# Side-chain swaps in a minibinder against a hemerythrin domain protein

The starting design is a 67-residue minibinder with two helices joined by a loop. It lies against a mostly helical face of its target, a hemerythrin HHE cation binding domain-containing protein from Roseobacteraceae. All structures here are computer models, and the binding outcomes are predicted from them rather than measured.

Target, possibly one domain of the protein: MGRKDHTSRRGDHGSPSEPAPLGNPLDFIQEDHLREREICNLIVRIAEAEQPDPDDISVVASFFSHELPPHLADEEQGLIHLLARRCRPEDEIGPLIARLDADRREAREEMAGLLALLNGAGADGFAFGDDNRARLRRYAARARRQLILEYAIILPFARLRLTAADLDALRRDMLARRGLDQLMEGKK

Starting binder: MSLLEEAKRKLRILEQMKKILKFFRKDLSEDDLDEDDLEILRFMQKFIKIVENDVKDALVKLFEEEE

Predicted starting complex, target first:
Amino acid sequence: MGRKDHTSRRGDHGSPSEPAPLGNPLDFIQEDHLREREICNLIVRIAEAEQPDPDDISVVASFFSHELPPHLADEEQGLIHLLARRCRPEDEIGPLIARLDADRREAREEMAGLLALLNGAGADGFAFGDDNRARLRRYAARARRQLILEYAIILPFARLRLTAADLDALRRDMLARRGLDQLMEGKK
Amino acid sequence: MSLLEEAKRKLRILEQMKKILKFFRKDLSEDDLDEDDLEILRFMQKFIKIVENDVKDALVKLFEEEE
């Protein structure tokens, strides 16, 4: 499971993983989580640097612009929705879903502000002020905690409870979101 | 998938979740707990219990198949 497989070339991929590796869509989502973890490392490195590396800034800005929005939609409109249907009232999954929904809402709002900050960091942005460094650290810390819930609970629970039909529906939705569904289906 | 293969799959999922919980608890014992850490711990423990029950159900099915 290589971290470079989905992001490294162009040197940026700006695009999701290739459709063929979507045999199990939960594996694709797991790769997105690994990628986001690496982005959190870059965010901390940017926040801690006296003069942050412009390449790091560019990678994070590109992630926020191109990778994070479809990933959040995969979870919100697909994975979590399907998983909720596979739970019983006594499982009490509602509080976890509510936490994750709140977390995604906050991530979208913070991402927009941080993206504006990063895009404004030309030559003038080589040294972020203390307030902006704190914003970057706070985002990374929150994102890492959200990733724990997704890695330790959501993905394993989805692997346990989602049916083959659920996974097919998730796969189709992920392909459609990326504009790839007609190529995969029209041949037949 | 056979009942045996399904039970093995569920057992691997459970063991993975328990391993992550053990690692998370070790990390917490080195730092002060905050409310967010406690909430994460409660979620992990709760869902491990749910998965344990799913594993038990799979094992019951497997043993019933022996008849």
């Amino acid at each position: 499971m290589g971290r470079k497989d989905h992001t490294s070339r162009r040197g940026d991929h700006g695009s999701p993983s290739e459709p063929a590796p979507l045999g199990n869509p939960l594996d694709f989502i797991q790769e997105d989580h690994l990628r986001e973890r690496e982005i959190c490392n870059l965010i901390v490195r940017i926040a801690e640097a006296e003069q942050p590396d412009p390449d790091d800034i560019s990678v994070v800005a590109s992630f926020f612009s191109h990778e994070l929005p479809p990933h959040l939609a995969d979870e919100e409109q697909g994975l979590i929705h399907l998983l909720a249907r596979r739970c019983r009232p006594e499982d009490e999954i509602g509080p976890l879903i509510a936490r994750l929904d709140a977390d995604r809402r906050e991530a979208r709002e913070e991402m927009a502000g941080l993206l504006a900050l990063l895009n404004g960091a030309g030559a003038d942005g080589f040294a972020f002020g203390d307030d902006n460094r704190a914003r970057l650290r706070r985002y990374a810390a929150r994102a890492r905690r959200q990733l724990i819930l997704e890695y330790a609970i959501i993905l394993p629970f989805a692997r346990l409870r989602l049916t083959a039909a659920d996974l097919d529906a998730l796969r189709r939705d992920m392909l459609a979101r990326r504009g790839l569904d007609q190529l995969m289906e029209g041949k037949k | 998938m056979s009942l045996l293969e399904e039970a093995k799959r569920k057992l691997r999922i459970l063991e993975q979740m328990k391993k992550i919980l053990k690692f998370f608890r070790k990390d917490l014992s080195e730092d002060d707990l905050d409310e967010d850490d406690l909430e994460i711990l409660r979620f992990m423990q709760k869902f491990i219990k749910i998965v344990e029950n799913d594993v038990k159900d799979a094992l019951v099915k497997l043993f019933e198949e022996e008849e």

The binder's first helix lays Ile13, Met17, Ile20 and Phe24 along a target stretch running from Ile148 to Leu160. Its second helix sets Ile40, Phe43, Met44 and Phe47 against a largely nonpolar patch that includes the target's Ile93, Leu96, Leu149, Ile153 and Phe157. Around this patch, acidic binder residues pair with the target's Arg99, Arg145 and Arg161.

Each variant is made from, and compared with, the best design so far, called the template. All swaps are in the binder.

## Asp27Glu and Asp37Asn

Could you say whether Asp27Glu with Asp37Asn is likely to hurt the interaction?

Result: No, it should actually help. Position 27, in the first helix, has no lasting target contact in either form. In the second helix, Asp37 forms a salt bridge with the target's Arg145, which neutral Asn37 only grazes. These contacts do not explain the gain, and neither swap can be credited alone. Both enter the template.

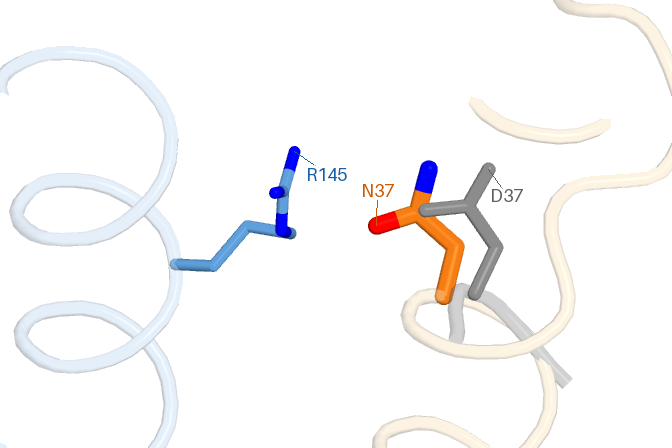
Asp37Asn beside the target's Arg145, with the old side chain gray, the new one orange and target residues blue. The close-ups each come from a single predicted structure, whose polar contacts are dashed; a bond that most other predictions lack is treated as absent in the text.

## Lys26Ile and Asp36Ala

Does binding survive Lys26Ile and Asp36Ala intact?

Result: No, it is predicted to weaken. Position 26 stays clear of the target. Asp36, early in the second helix, lies against the target's Arg145 and pairs with its charge, whereas alanine merely brushes Arg145 and Arg99. The lost bridge may matter in this template, but the swap at 26 could also be responsible. Neither is kept.

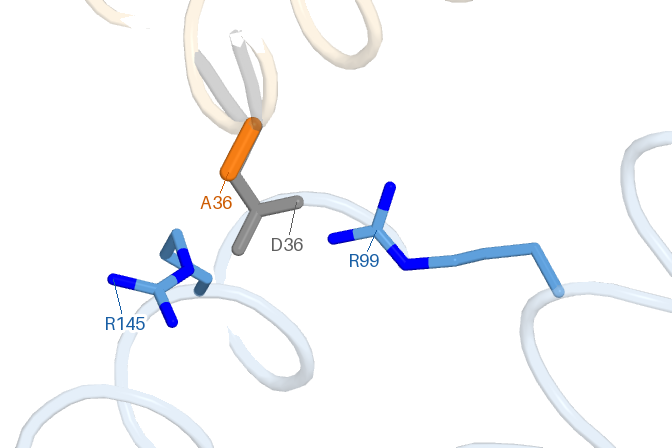
Asp36Ala with the target's Arg99 and Arg145.

## Ile13Leu and Asn37Met

Does the binder hold the target better with Ile13Leu and Asn37Met?

Result: No, worse, according to the prediction. Leu13 retains isoleucine's contacts with the target's Pro156 and Leu160 but misses Arg159, while Met37 settles against Arg145. The binder's Phe47 also trades the target's Ile93 and Leu96 for Pro156 and Leu160, suggesting a less favorable seating of the second helix. The template stands.

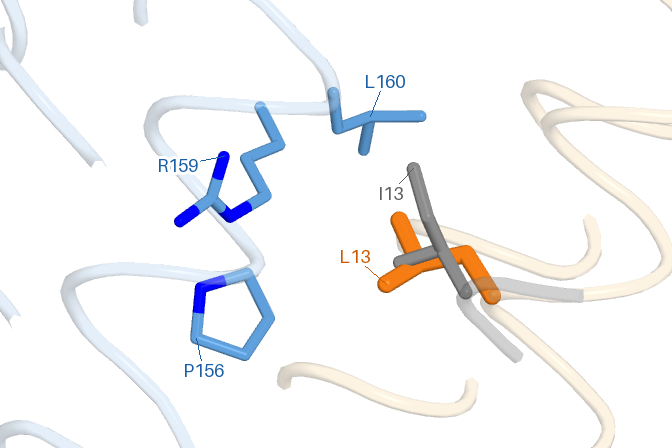
Ile13Leu with the target's Pro156, Arg159 and Leu160.

## Glu39Trp and Phe43Trp

Do Glu39Trp and Phe43Trp cost anything in binding?

Result: Yes, some predicted binding is lost. Trp39 gives up glutamate's salt bridge to the target's Arg99 and rests on Leu96, Arg99 and Leu149. One helical turn along, Trp43 touches Ile93 and Leu96, where phenylalanine touched Pro95, Leu96 and Arg99. The added bulk may be a poor substitute for an acid beside that arginine. Both swaps are dropped.

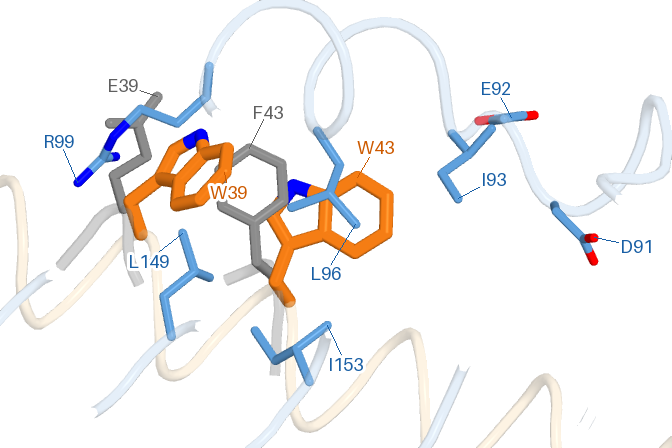
Phe43Trp and Glu39Trp among target residues including Ile93, Leu96, Arg99 and Leu149.

## Asp32Gly and Glu64Lys

Would you expect Asp32Gly and Glu64Lys to harm the interaction?

Result: No, it probably stays the same. Position 32 is in the loop and position 64 is near the end of the second helix. Neither engages the target before or after, which likely explains why added flexibility and a reversed charge pass unnoticed. The template is unchanged.

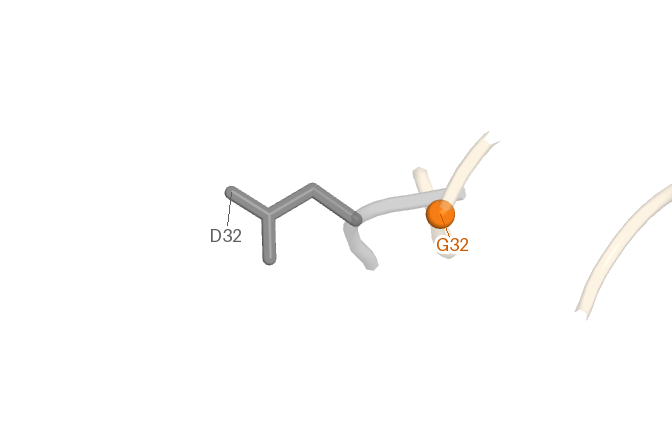
Asp32Gly, with no target residue near enough to draw.

## Arg9Leu and Ile20Ala

Does binding come through Arg9Leu and Ile20Ala intact?

Result: Yes, intact in the model. Leucine cannot make Arg9's hydrogen bonds to the target backbone at Arg159 and Leu160, and it leaves the interface. Ala20 still reaches the target's Tyr151 and Ala152, as isoleucine does. Neither the bonds nor the larger side chain appears essential, but the swaps bring no gain and are set aside.

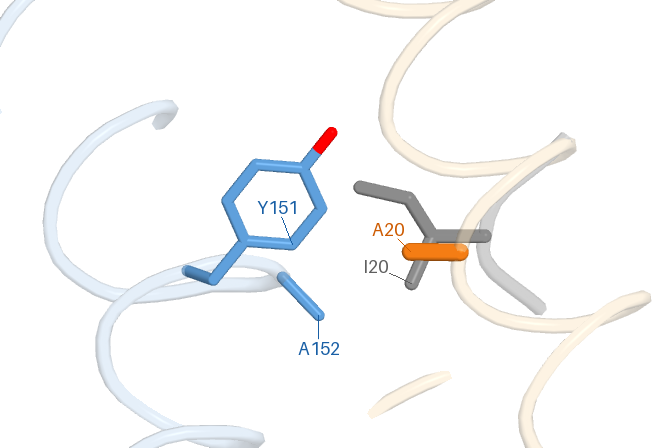
Ile20Ala with the target's Tyr151 and Ala152.

## Phe43Asp and Phe47Tyr

Is binding any better with Phe43Asp and Phe47Tyr?

Result: Yes, it is predicted to be better. Asp43 exchanges phenylalanine's packing on the target's Pro95, Leu96 and Arg99 for a salt bridge with Arg99. Tyr47 keeps the ring contacts with Ile93, Leu96, Ile153 and Phe157, and now also touches Glu92 and hydrogen-bonds to its backbone. Both plausibly suit the polar border of the nonpolar patch, though this variant cannot separate them. Both join the template.

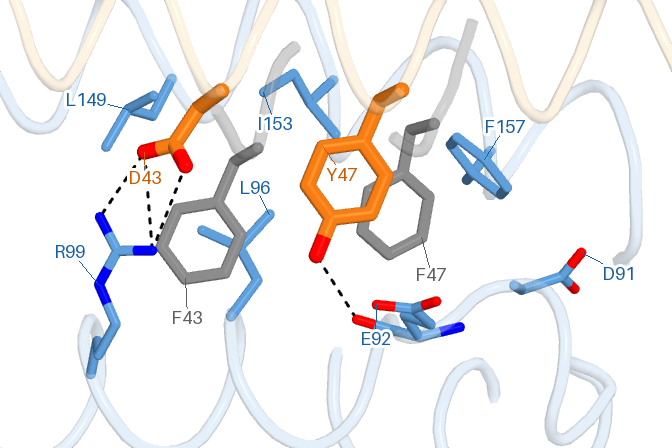
Phe47Tyr and Phe43Asp among target residues including Glu92, Leu96, Arg99, Ile153 and Phe157.

## Leu33Asp and Val60Ile

Is there a price in binding for Leu33Asp and Val60Ile?

Result: No, computed binding holds. Loop position 33 and second-helix position 60 remain off the target, so the new charge and the extra carbon apparently have little to act on. Neither is adopted.

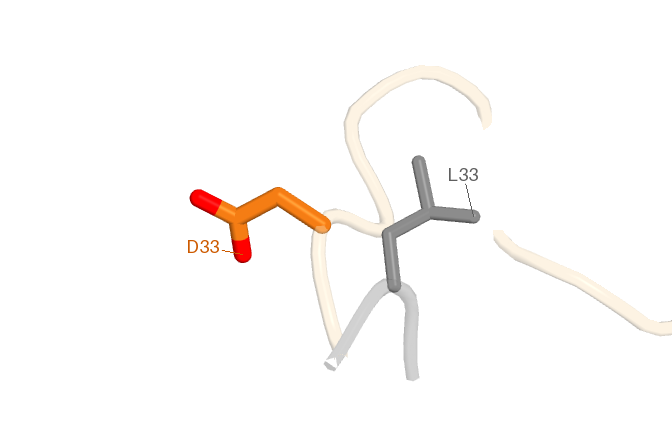
Leu33Asp, with no target residue within drawing range.

## Ile20Ala and Leu33Asp

Could you tell whether Ile20Ala with Leu33Asp is likely to hurt binding?

Result: No, it is expected to stay level. Alanine again preserves the contacts with the target's Tyr151 and Ala152, and Asp33 finds no partner. Position 20 seems close enough to the target for a methyl group to suffice. The template stays.

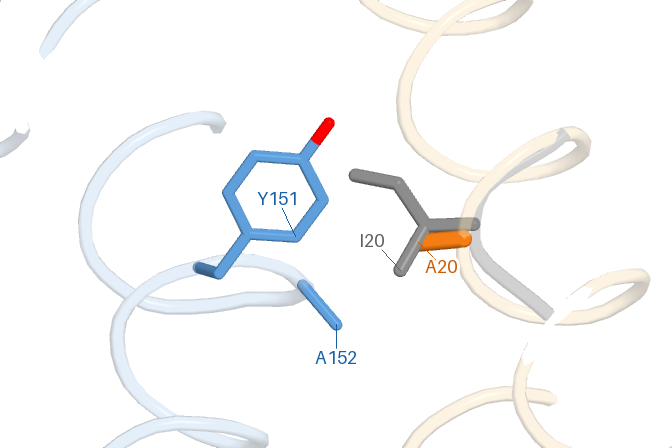
Ile20Ala facing the target's Tyr151 and Ala152.

## Gln16Lys and Leu33Asp

Does binding withstand Gln16Lys and Leu33Asp?

Result: Yes, predicted binding is about unchanged. In the first helix, Gln16 only skims the target's Tyr151, while the longer lysine lies against it. Asp33 remains out of contact. The closer fit at this edge seems to add little, and the pair is not retained.

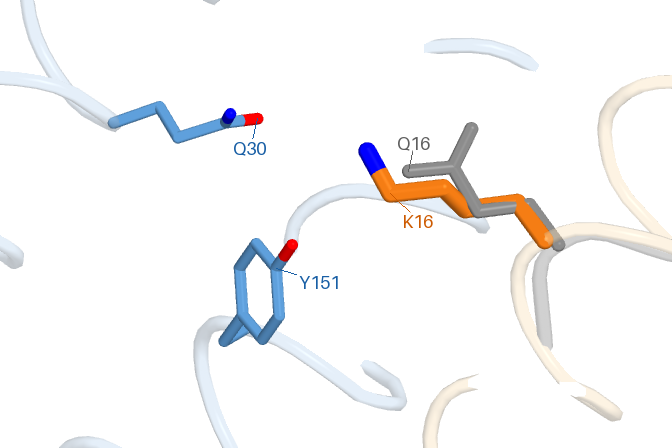
Gln16Lys with the target's Gln30 and Tyr151.

## Arg25Lys and Asp36Glu

Do Arg25Lys and Asp36Glu improve binding?

Result: No, the prediction is about the same. Position 25 has no stable target contact with either basic residue. Glu36 reproduces aspartate's packing and salt bridge with the target's Arg145, probably because flexible arginine can accommodate either length of acid. The template remains.

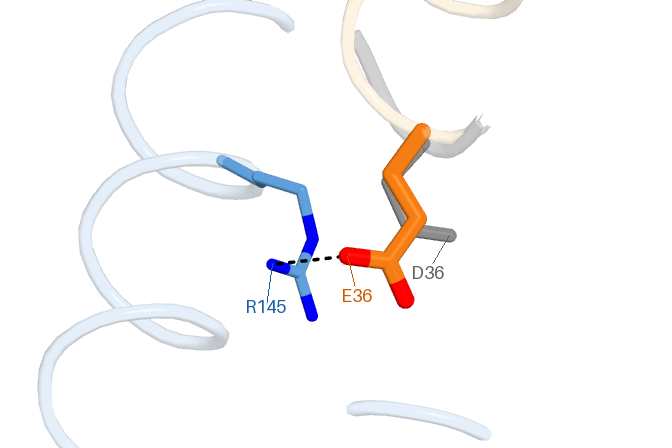
Asp36Glu with the target's Arg145.

## Lys10Gln and Asp36Trp

Does binding pay for Lys10Gln and Asp36Trp?

Result: Yes, the predicted loss is large. Gln10 still rests on the target's Leu160 and removes a positive charge near Arg161, which looks harmless. Trp36 lies on Arg145 without a salt bridge. That arginine pairs with the binder's Asp34 and loses touch with the binder's Ile40. Disruption by the bulky ring is a plausible cause, though it is not tested alone. Both swaps are discarded.

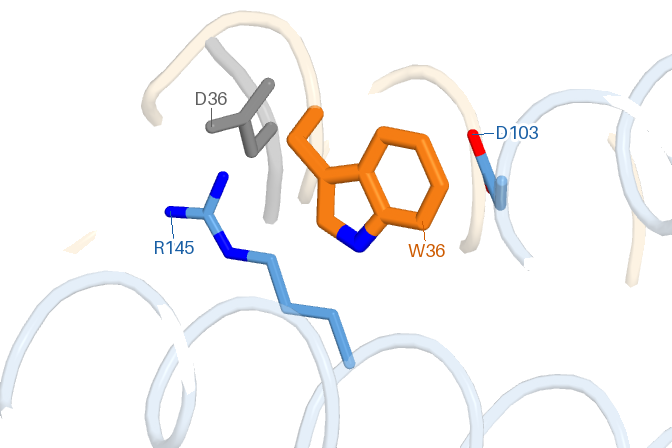
Asp36Trp with the target's Asp103 and Arg145.

## Ile20Val and Tyr47Phe

Are Ile20Val and Tyr47Phe likely to damage the interaction?

Result: No, it should stay much the same. Val20 keeps its hold on the target's Tyr151 and Ala152. Phe47 loses the hydrogen bond to the target's Glu92 but retains all of tyrosine's packing. The hydroxyl therefore looks dispensable, hinting that Asp43 supplies more of the earlier gain. The template keeps Ile20 and Tyr47.

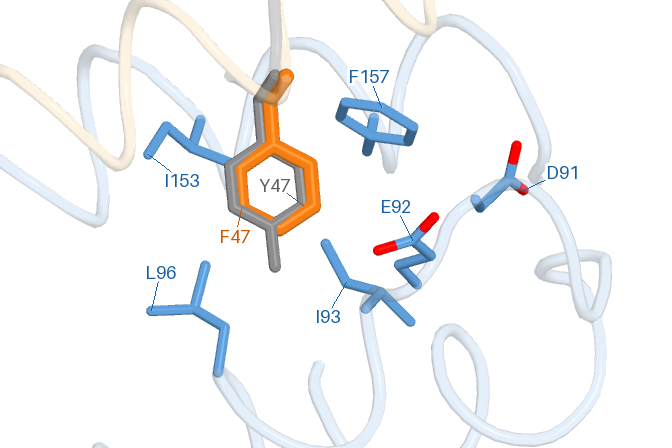
Tyr47Phe with the target's Asp91, Glu92, Ile93, Leu96, Ile153 and Phe157.

## Phe24Tyr and Asp36Glu

Is binding preserved through Phe24Tyr and Asp36Glu?

Result: Yes, it is modelled as intact. Either ring at position 24, late in the first helix, sits on the target's Ile148, and Glu36 again pairs with Arg145. The relevant chemistry appears conserved at both sites. Neither swap is carried forward.

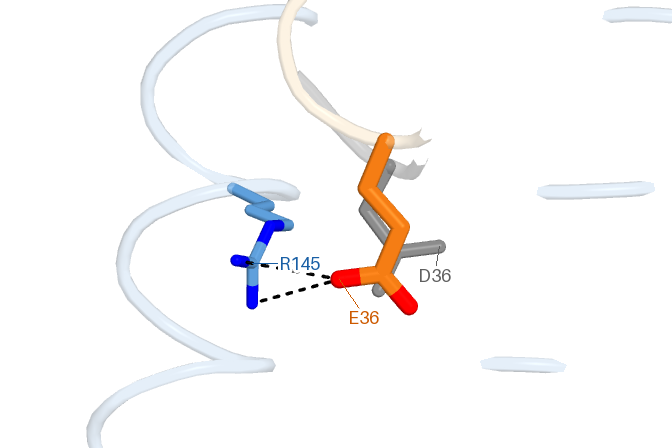
Asp36Glu next to the target's Arg145.

## Ile40Phe and Ile50Phe

Does the binder grip better with Ile40Phe and Ile50Phe?

Result: No, far worse in the prediction. Ile40 fits against the target's Arg145 and Leu149, but Phe40 leaves both for Ile148 and Ala152. Phe50 keeps isoleucine's contacts with Asp91 and Phe157 and adds Glu92. The binder's Arg9 also loses its hydrogen bond to the target's Leu160. One or both rings may be too large for the space under the second helix. The template stands.

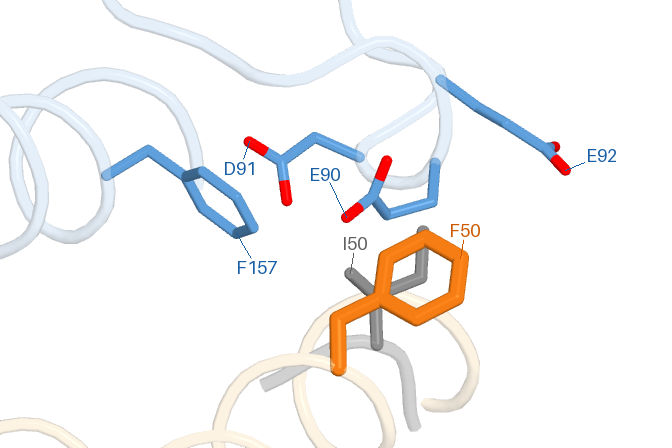
Ile50Phe with the target's Glu90, Asp91, Glu92 and Phe157.

## Met17Leu and Tyr47Leu

Do Met17Leu and Tyr47Leu cost any binding?

Result: Yes, a great deal is predicted to be lost. Leu17 touches the target's Pro156 just as methionine does. Leu47 keeps Ile153 and Phe157 but no longer reaches Glu92, Ile93 or Leu96. Since phenylalanine is tolerated here, the missing ring is a likelier cause than the missing hydrogen bond, although Leu17 may contribute. Neither swap is kept.

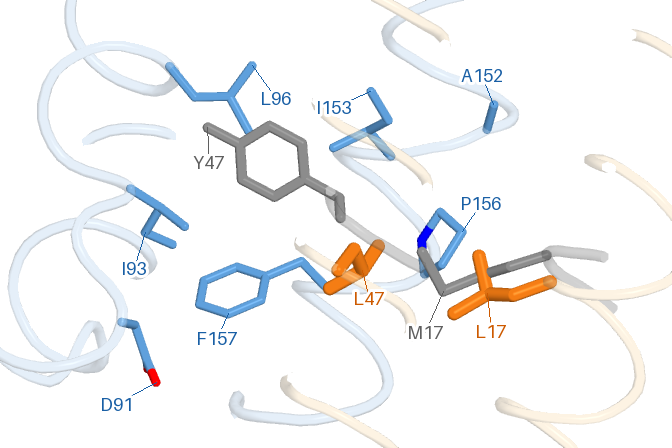
Tyr47Leu and Met17Leu among target residues including Ile93, Leu96, Ile153, Pro156 and Phe157.

## Ile20Ala and Asp36Ala

Would you say Ile20Ala with Asp36Ala is likely to hurt the interaction?

Result: No, it probably stays the same. Ala20 still meets the target's Tyr151 and Ala152, and Ala36 touches Arg145 without a salt bridge. That bridge thus seems optional in this template. The earlier decline with Asp36Ala may reflect Lys26Ile or the older template, which lacks Asp43 and Tyr47. The template is unchanged.

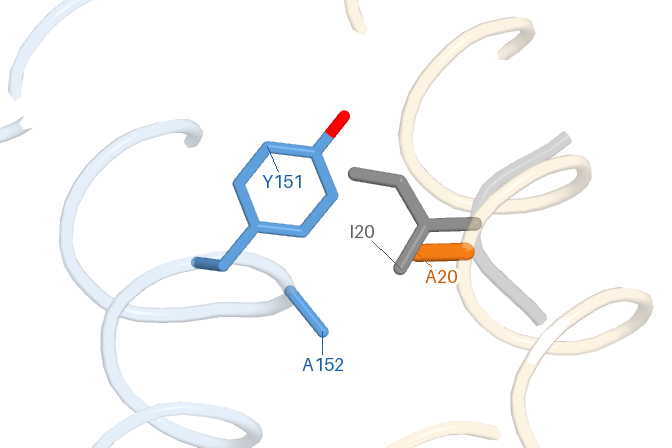
Ile20Ala against the target's Tyr151 and Ala152.

## The overall best design

The best design carries Asp27Glu, Asp37Asn, Phe43Asp and Phe47Tyr. It is predicted to bind better than the starting design, and its interface is modelled with confidence.

Final binder: MSLLEEAKRKLRILEQMKKILKFFRKELSEDDLDEDNLEILRDMQKYIKIVENDVKDALVKLFEEEE

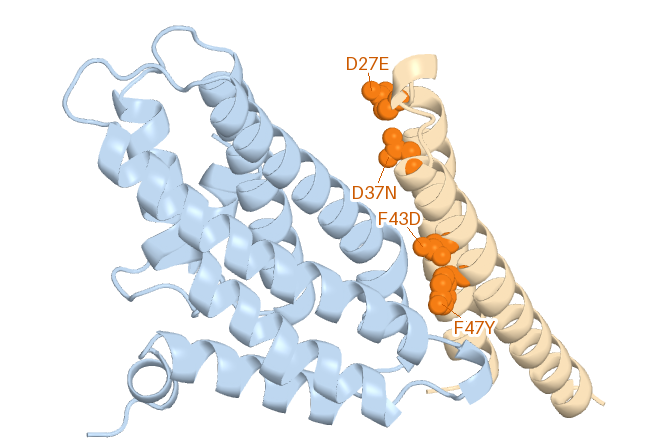
The whole final complex, with the target pale blue, the binder pale orange and the side chains that differ from the start as orange spheres.

## What this target wants from a binder

The predictions favor an aromatic ring at binder position 47, either tyrosine or phenylalanine, spanning the target's Ile93, Leu96, Ile153 and Phe157. They favor keeping isoleucine at positions 40 and 50 on either side. Along the first helix, the best design retains Ile13 and Met17 on the target's Pro156, and variants with leucine at either position fare worse, though always with a second swap present.

At the rim, the predictions favor acids at binder positions 39 and 43, facing the target's Arg99. Position 36, beside Arg145, accepts aspartate or glutamate, and alanine in the final template, while its neighbor at 37 does not appear to need a charge. The binder's Lys46 and Asp54 also form salt bridges, with Glu92 and with Arg88 and Arg161 respectively, but their importance is untested.

Binder position 20 tolerates alanine, valine or isoleucine, position 24 takes phenylalanine or tyrosine, and the swaps tried at 9, 16 and in the loop make little difference. The predictions argue against shrinking the ring at 47 to leucine and against crowding the second helix with tryptophan at 36, tryptophans at 39 and 43, or phenylalanines at 40 and 50. Because every variant pairs two swaps, these preferences for individual positions remain inferences.